The target is bL25 from Thiotrichales, a protein of the large ribosomal subunit. The site on it is a patch of beta sheet together with the neighboring loops, offering nonpolar side chains, acidic groups and exposed backbone.

Target sequence: MANFVLKAEKREDLGTGASRRLRRAGKIPAVIYGGEKEAVSVLLDHDKVLHSTEDKAFFSSEITLDIDGKQEKVIIKALQRHPYKVKLIHADFMRV

The starting design, a helical minibinder of 65 residues: SRVLMDKFREIVQASMRGEISNRETARRLRALAVEAEGDPYARRQVKAMYRLAQAAVRQEEREAQ

The predicted pose of the binder on its target:
Amino acid sequence: MANFVLKAEKREDLGTGASRRLRRAGKIPAVIYGGEKEAVSVLLDHDKVLHSTEDKAFFSSEITLDIDGKQEKVIIKALQRHPYKVKLIHADFMRV
Amino acid sequence: SRVLMDKFREIVQASMRGEISNRETARRLRALAVEAEGDPYARRQVKAMYRLAQAAVRQEEREAQ
């Protein structure tokens, strides 16, 4: 079974303007929720996530998110792709 | 509940796509938090994101002057 590890950086905003700037900088915004913790907003490296999605197992496997040095196990719950470019818009993950 | 978490996900996803403003995101999350009063699990998720949406509104107000 494939082992997926992605680095994430916690961020203190959610907004549309900030999300657009992040996508220009090669990051994608995401939200992590579930478990017995509060939901958090994070950013991930776009190309690392895109590369991981090339393996179909990514969508059915546990993913380790390294959030500012602390690891959490998650599953991907949603991924929004750009309608006409090879580009990811946002993702959400659920803690397991 | 599943219904409340579905509503939560829809609001947050719309915000990240830019379909709703930060002010509208905060408004919807506040309303959802009231709806989730009997569901502490869902309410925790909703309130966490509500705080971030409010912070985004405050940042926009500072930049707009």

All structures and outcomes here are computed rather than measured, with each effect reflecting how a prediction rates the interface.

At the start, the binder's first helix lies across target Val31, Tyr33 and His90. Its third helix follows target residues Gly34 to Val40 and reaches the loop holding Glu12 and Asp13. Each candidate is made from the best design so far.

## Candidate 1: M16L

Compared with the starting design, M16L ranks lower for predicted binding. Binder Met16, on the first helix, rests against target Pro29, Ala30, Val31 and His90. Leucine keeps His90 and picks up Leu14, but loses the others and a backbone hydrogen bond to target Arg23. Its shorter, branched side chain probably covers this patch less well.

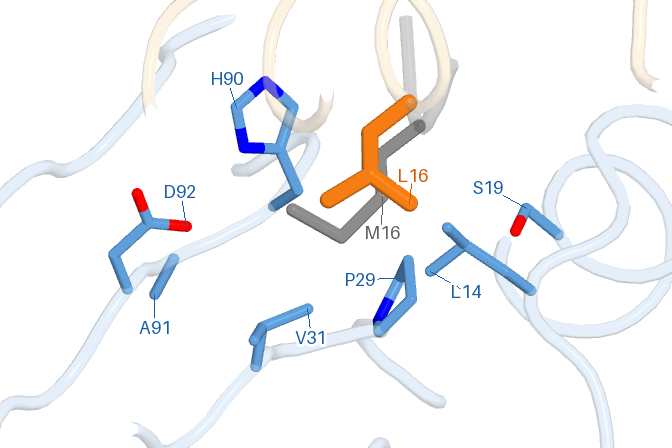
M16L near target Leu14, Pro29, Val31 and His90, with the old side chain gray, the new one orange and target residues blue. These views use one predicted model apiece and draw its polar contacts as dashes; the discussion ignores those that don't recur across predictions.

## Candidate 2: M49F

The M49F mutation sharply decreases predicted affinity. Binder Met49, on the third helix, fits against target Val31, Ala39 and Val40. With phenylalanine, no reliable binding arrangement emerges. Both side chains are hydrophobic, but a rigid ring may not fit where flexible methionine does.

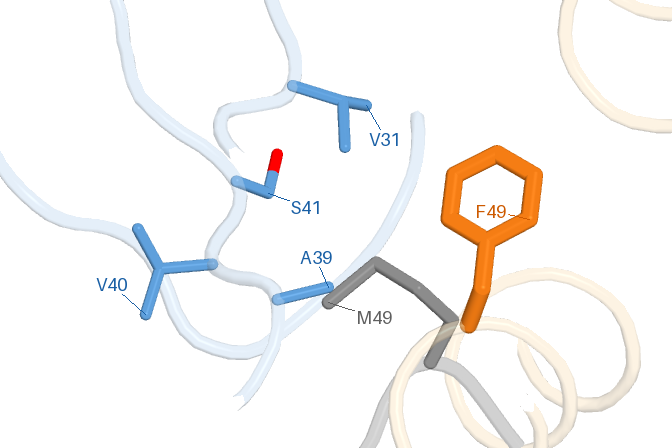
M49F beside target Val31, Ala39 and Val40.

## Candidate 3: T25Y

The modelled affinity of T25Y comes out far behind the starting design. Binder Thr25, on the second helix, only grazes target Leu14, and the tyrosine variant cannot be placed with confidence. A light contact need not mean spare room, and the ring may simply be too bulky.

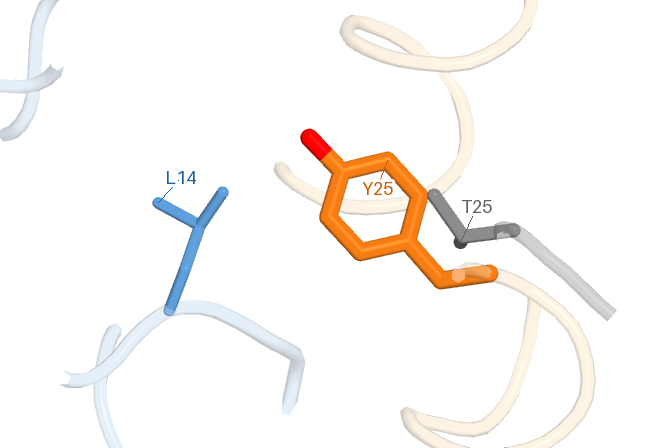
T25Y next to target Leu14.

## Candidate 4: R17M

R17M is predicted to disfavor complex formation. Binder Arg17, on the first helix, lies against target Gln80 and His90, while methionine keeps Gln80 but trades His90 for Ile89. Nearby, binder Gln13 gains a hydrogen bond to target Gln80 but also leaves His90, and binder Val12 loses target Val31. The helix may be less well seated on the sheet.

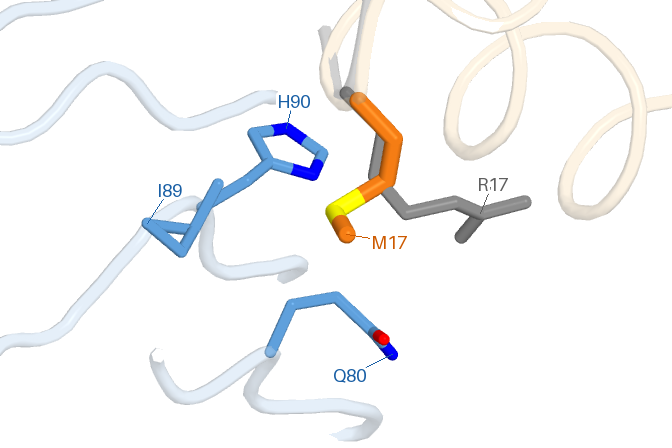
R17M with target Gln80, Ile89 and His90.

## Candidate 5: Y41V

Introducing Y41V lowers the expected affinity. Binder Tyr41, on the third helix, leans on target Gly34, whereas valine just brushes Gly35. Its binder neighbors Arg44 and Gln45 gain loop contacts, but the first helix loses interactions with target Arg23 and His90. The cost may come from valine itself, a beta-branched residue that suits helices poorly.

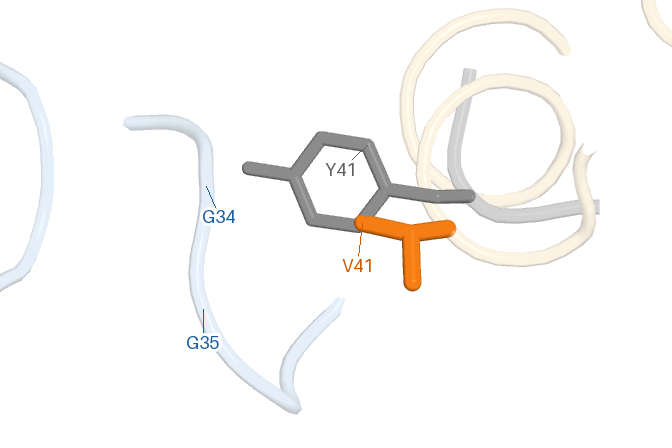
Y41V beside target Gly34 and Gly35.

## Candidate 6: M16F+A55T

Against the starting design, M16F+A55T ranks higher for predicted binding. Binder Phe16 retains methionine's packing with target Pro29, Ala30, Val31 and His90 and adds Leu14, though the backbone bond to Arg23 goes. Binder Thr55, on the third helix, skims target Glu12, where alanine had no lasting contact.

New hydrogen bonds also link binder Arg9, Ser15 and Arg17 to target Tyr33, Thr16 and His90, respectively. A broad ring plausibly suits this largely nonpolar patch, but this candidate cannot separate the two mutations. Both are carried forward.

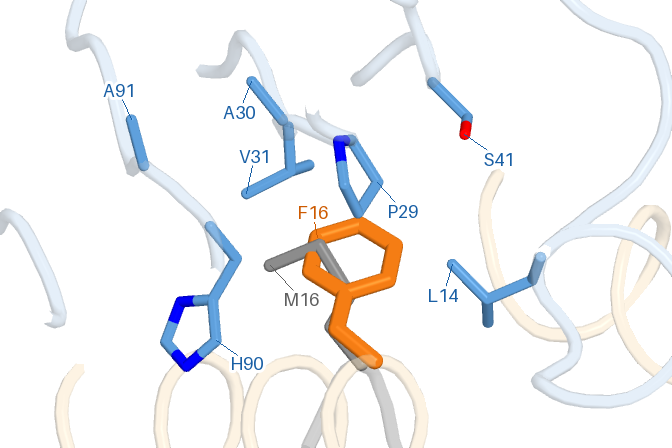
M16F among target Leu14, Pro29, Ala30, Val31 and His90.

## Candidate 7: A48I

The A48I mutation greatly decreases computed affinity. Binder Ala48 sits where the third helix passes target Glu38 and Ala39, and isoleucine leaves the complex without a dependable model. The larger side chain probably keeps the helix from approaching closely.

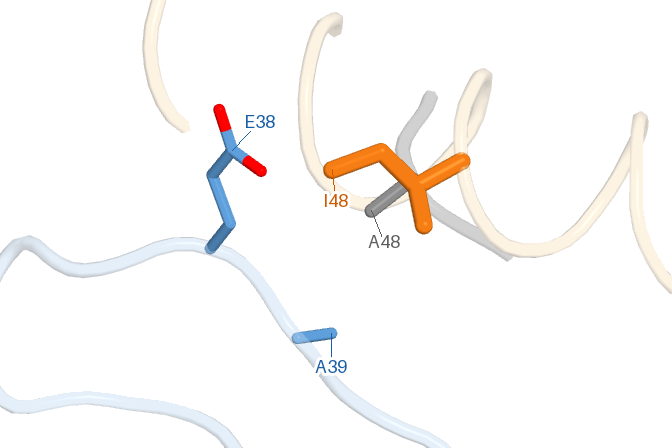
A48I facing target Glu38 and Ala39.

## Candidate 8: Q45K

The predicted affinity of Q45K falls far behind the best design so far. Binder Gln45, on the third helix, hydrogen bonds to the backbone of target Gly34, Lys37 and Ala39. With lysine, the binder's placement becomes uncertain. Glutamine's amide both donates and accepts hydrogen bonds, a pattern that lysine, only a donor, presumably cannot reproduce.

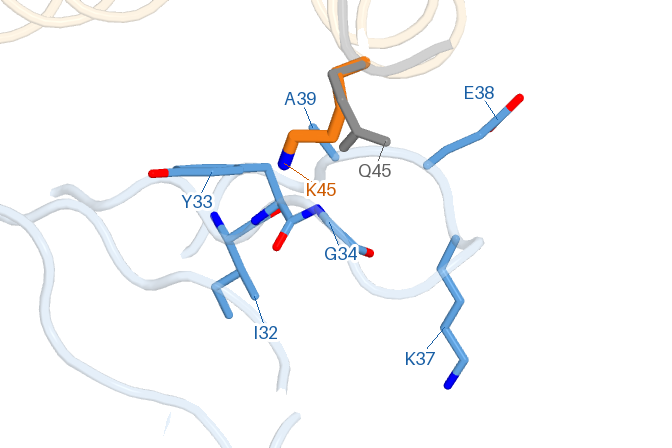
Q45K laid onto the earlier design's pose, near target Gly34, Lys37 and Ala39.

## Candidate 9: Q45V

Q45V is expected to strongly disfavor complex formation. Valine's side chain cannot make the hydrogen bonds of binder Gln45, and again no convincing arrangement appears. Together with lysine, this suggests that the target backbone here needs both glutamine's reach and its amide.

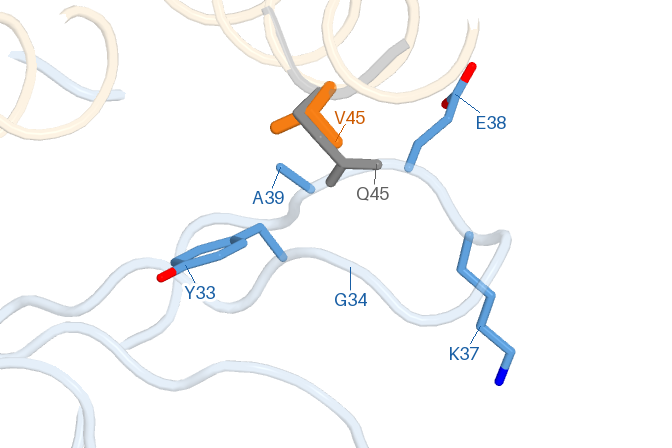
Q45V laid onto the earlier design's pose, near target Gly34, Lys37 and Ala39.

## Candidate 10: A56G

Introducing A56G increases predicted affinity, and the mutation is kept. Binder Ala56, on the third helix, lightly touches target Asp13 and Gly15. Glycine retains only the Asp13 touch, and binder Ser15 loses its backbone bond to target Thr16. These contacts do not explain the gain.

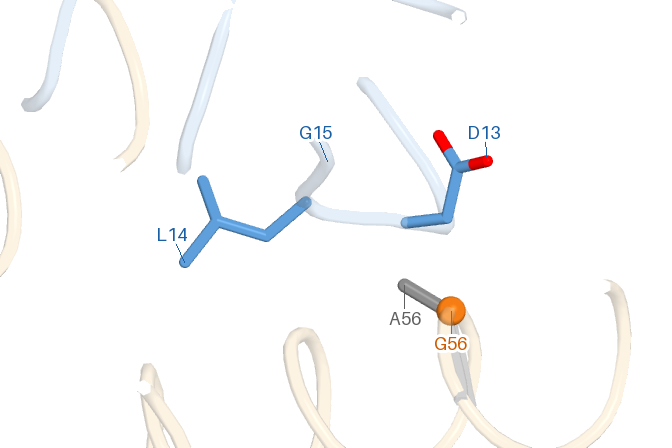
A56G beside target Asp13, Leu14 and Gly15.

## Candidate 11: Q59R

Compared with the best design so far, Q59R ranks higher for predicted binding. Binder Gln59, late in the third helix, hardly reaches target Asp13, while arginine forms a salt bridge with it. Binder Leu52 also gains target Leu14. A long, positive side chain appears well matched to this acidic loop, and Arg59 is carried forward.

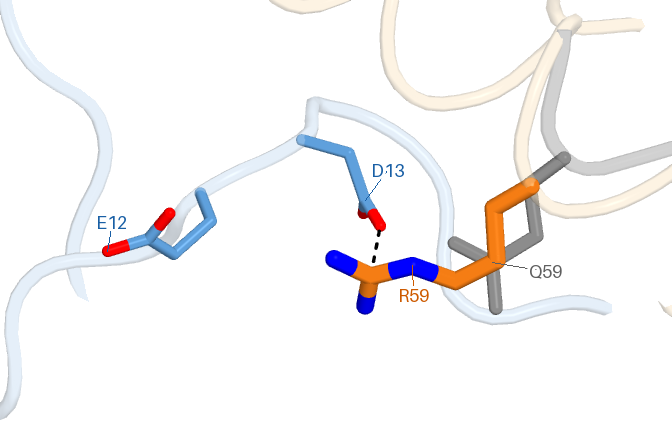
Q59R with target Glu12 and Asp13.

## Candidate 12: R59G

The R59G mutation decreases modelled affinity. Glycine gives up the salt bridge to target Asp13 and makes no consistent contact of its own. Although binder Met49 gains target Leu14, the result supports the idea that the charge pair is useful.

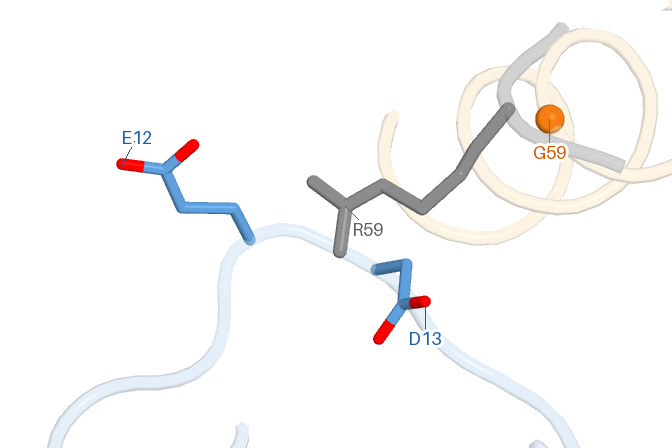
R59G with target Glu12 and Asp13.

## Candidate 13: F16L

The computed affinity of F16L comes out far behind the best design so far. Leucine holds on to target Pro29 and His90 but loses Leu14, Ala30 and Val31, and binder Phe8 also parts from Val31. The backbone bond to target Arg23 returns without rescuing the design, so covering the patch seems to matter more.

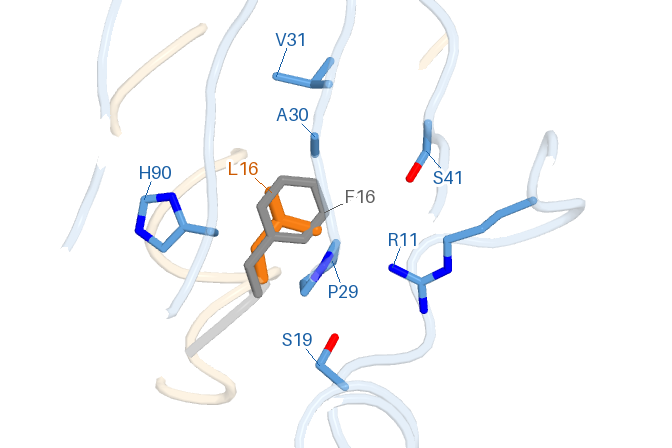
F16L among target Pro29, Ala30, Val31 and His90.

## Candidate 14: F16A+Y41N

F16A+Y41N is predicted to strongly disfavor complex formation. Of phenylalanine's target partners, binder Ala16 keeps only His90, while binder Asn41 swaps packing on target Gly34 for a glancing contact with Gly35. Binder Phe8 and Arg17 also lose target Val31 and His90, respectively. Stripping the patch would fit the F16L result, but either mutation could contribute.

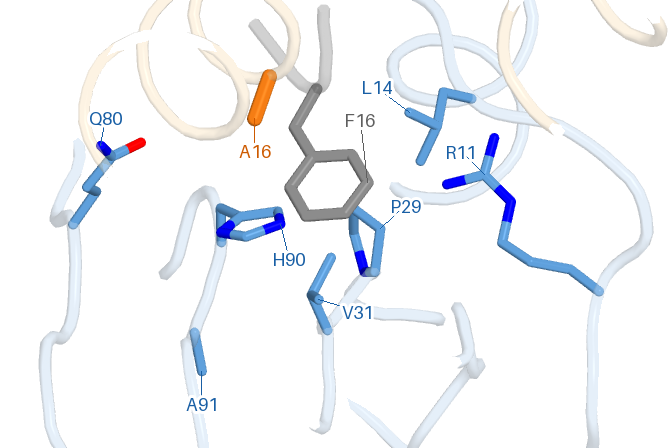
F16A near target Leu14, Pro29, Val31 and His90.

## Candidate 15: T55A

Introducing T55A raises predicted affinity, so the original alanine is restored. In this background both side chains sit against target Asp13. With alanine, binder Met49 gains target Leu14, binder Arg59 adds packing on Asp13, and binder Asn22 moves its hydrogen bond from the backbone of target Gly15 to that of Leu14.

The smaller residue may let the loop settle closer. This reversal also suggests that Phe16 drove the gain in candidate 6, with threonine coming along as a passenger.

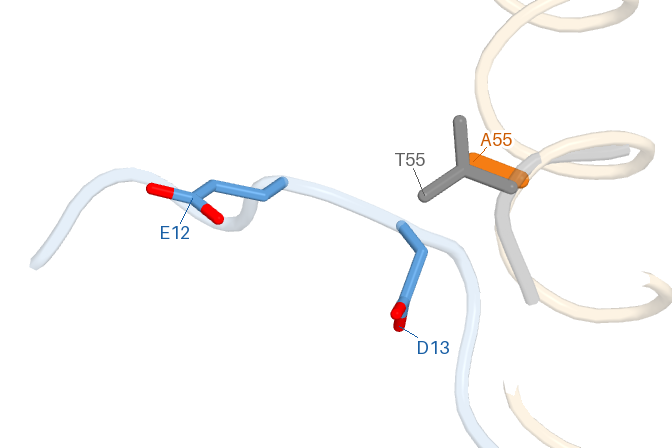
T55A beside target Glu12 and Asp13.

## Candidate 16: Y41A

The Y41A mutation leaves predicted affinity about the same and is not kept. Alanine loses tyrosine's contact with target Gly34 and finds no replacement. The ring therefore looks dispensable in this design, and the earlier setback with valine may reflect its shape or the different background.

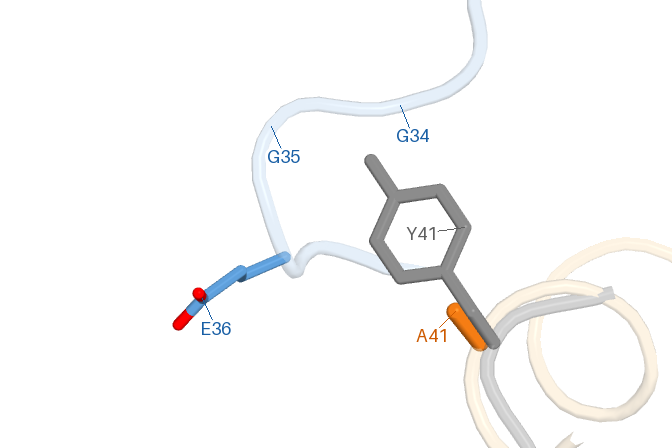
Y41A near target Gly34, Gly35 and Glu36.

## Candidate 17: F8M+R17T

The modelled affinity of F8M+R17T lands far behind the best design so far. On the first helix, binder Met8 keeps target Tyr33 but loses Val31. Binder Thr17 gives up arginine's hydrogen bond and packing with target His90 and merely grazes Ile89. Other hydrogen bonds vanish too, including that from binder Gln13 to target Asp92. The loss cannot be assigned to either mutation alone.

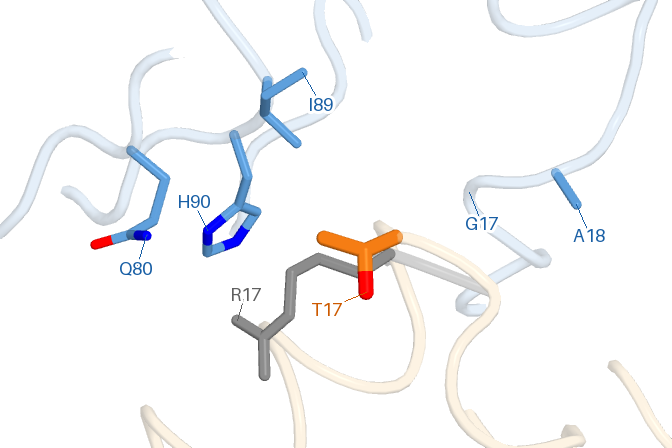
R17T with target Gln80, Ile89 and His90.

## Candidate 18: G18Y

G18Y is expected to leave complex formation largely unaffected. Binder Gly18, in a loop, has no regular target partner, while tyrosine reaches target Thr16 and Arg21. Binder Arg59 also comes up against target Arg20, and repulsion between these positive charges might offset the added packing. Glycine stays.

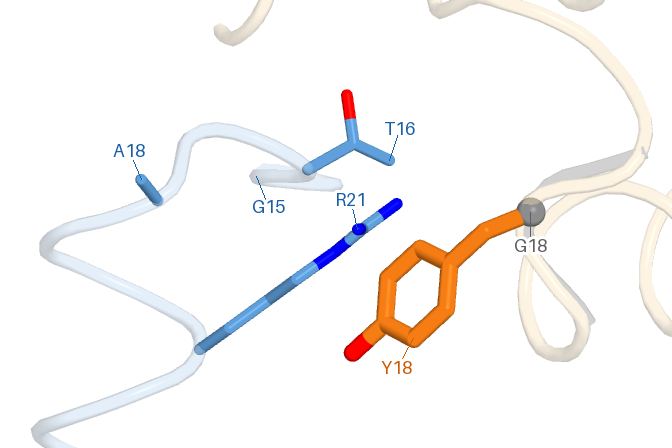
G18Y near target Thr16 and Arg21.

## Candidate 19: R17F

Introducing R17F sharply decreases predicted affinity. Phenylalanine settles on target Ile89 in place of His90, and binder Met49 loses target Leu14. Every replacement tried for binder Arg17 abandons His90, suggesting that arginine's length and polar tip suit this spot better than hydrophobic bulk.

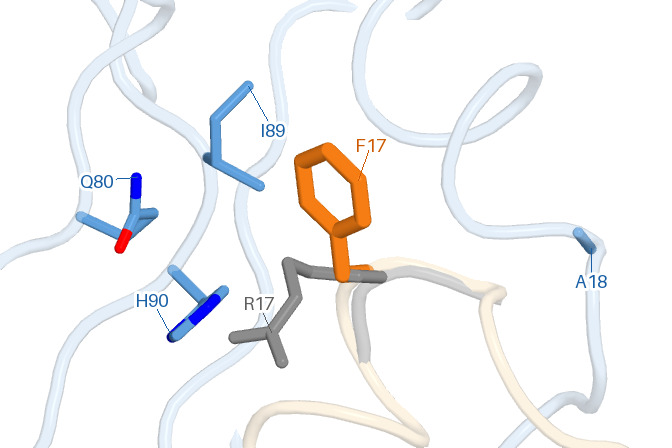
R17F with target Gln80, Ile89 and His90.

## The final design

The best design overall is candidate 15, which carries M16F+A56G+Q59R relative to the start. It ranks far higher than the starting design for predicted binding, and its interface is modelled with confidence.

Final sequence: SRVLMDKFREIVQASFRGEISNRETARRLRALAVEAEGDPYARRQVKAMYRLAQAGVRREEREAQ

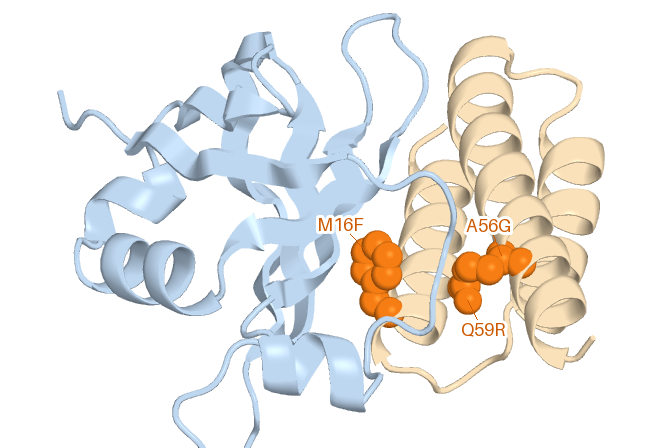
The final complex, with the target pale blue, the binder pale orange and the side chains that differ from the start as orange spheres.

## What this target wants

On the binder's first helix, the predictions favor phenylalanine at position 16 to cover target Pro29, Ala30, Val31 and His90, and arginine at 17 to engage His90. Binder Phe8, Arg9 and Gln13 extend this face to target Tyr33 and Asp92, though none is tested alone.

On the third helix, they favor glutamine at 45 to hydrogen bond with the target backbone, small alanine at 48 and flexible methionine at 49. Beside the target's acidic loop, they prefer alanine at binder position 55, glycine at 56 and arginine at 59 to pair with target Asp13.

The predictions argue against extra bulk at binder positions 25, 48 and 49, smaller side chains at 16, and giving up the polar groups at 17, 45 or 59. Binder position 41 tolerates alanine but fares worse with valine, and extra contacts from position 18 bring no clear predicted benefit.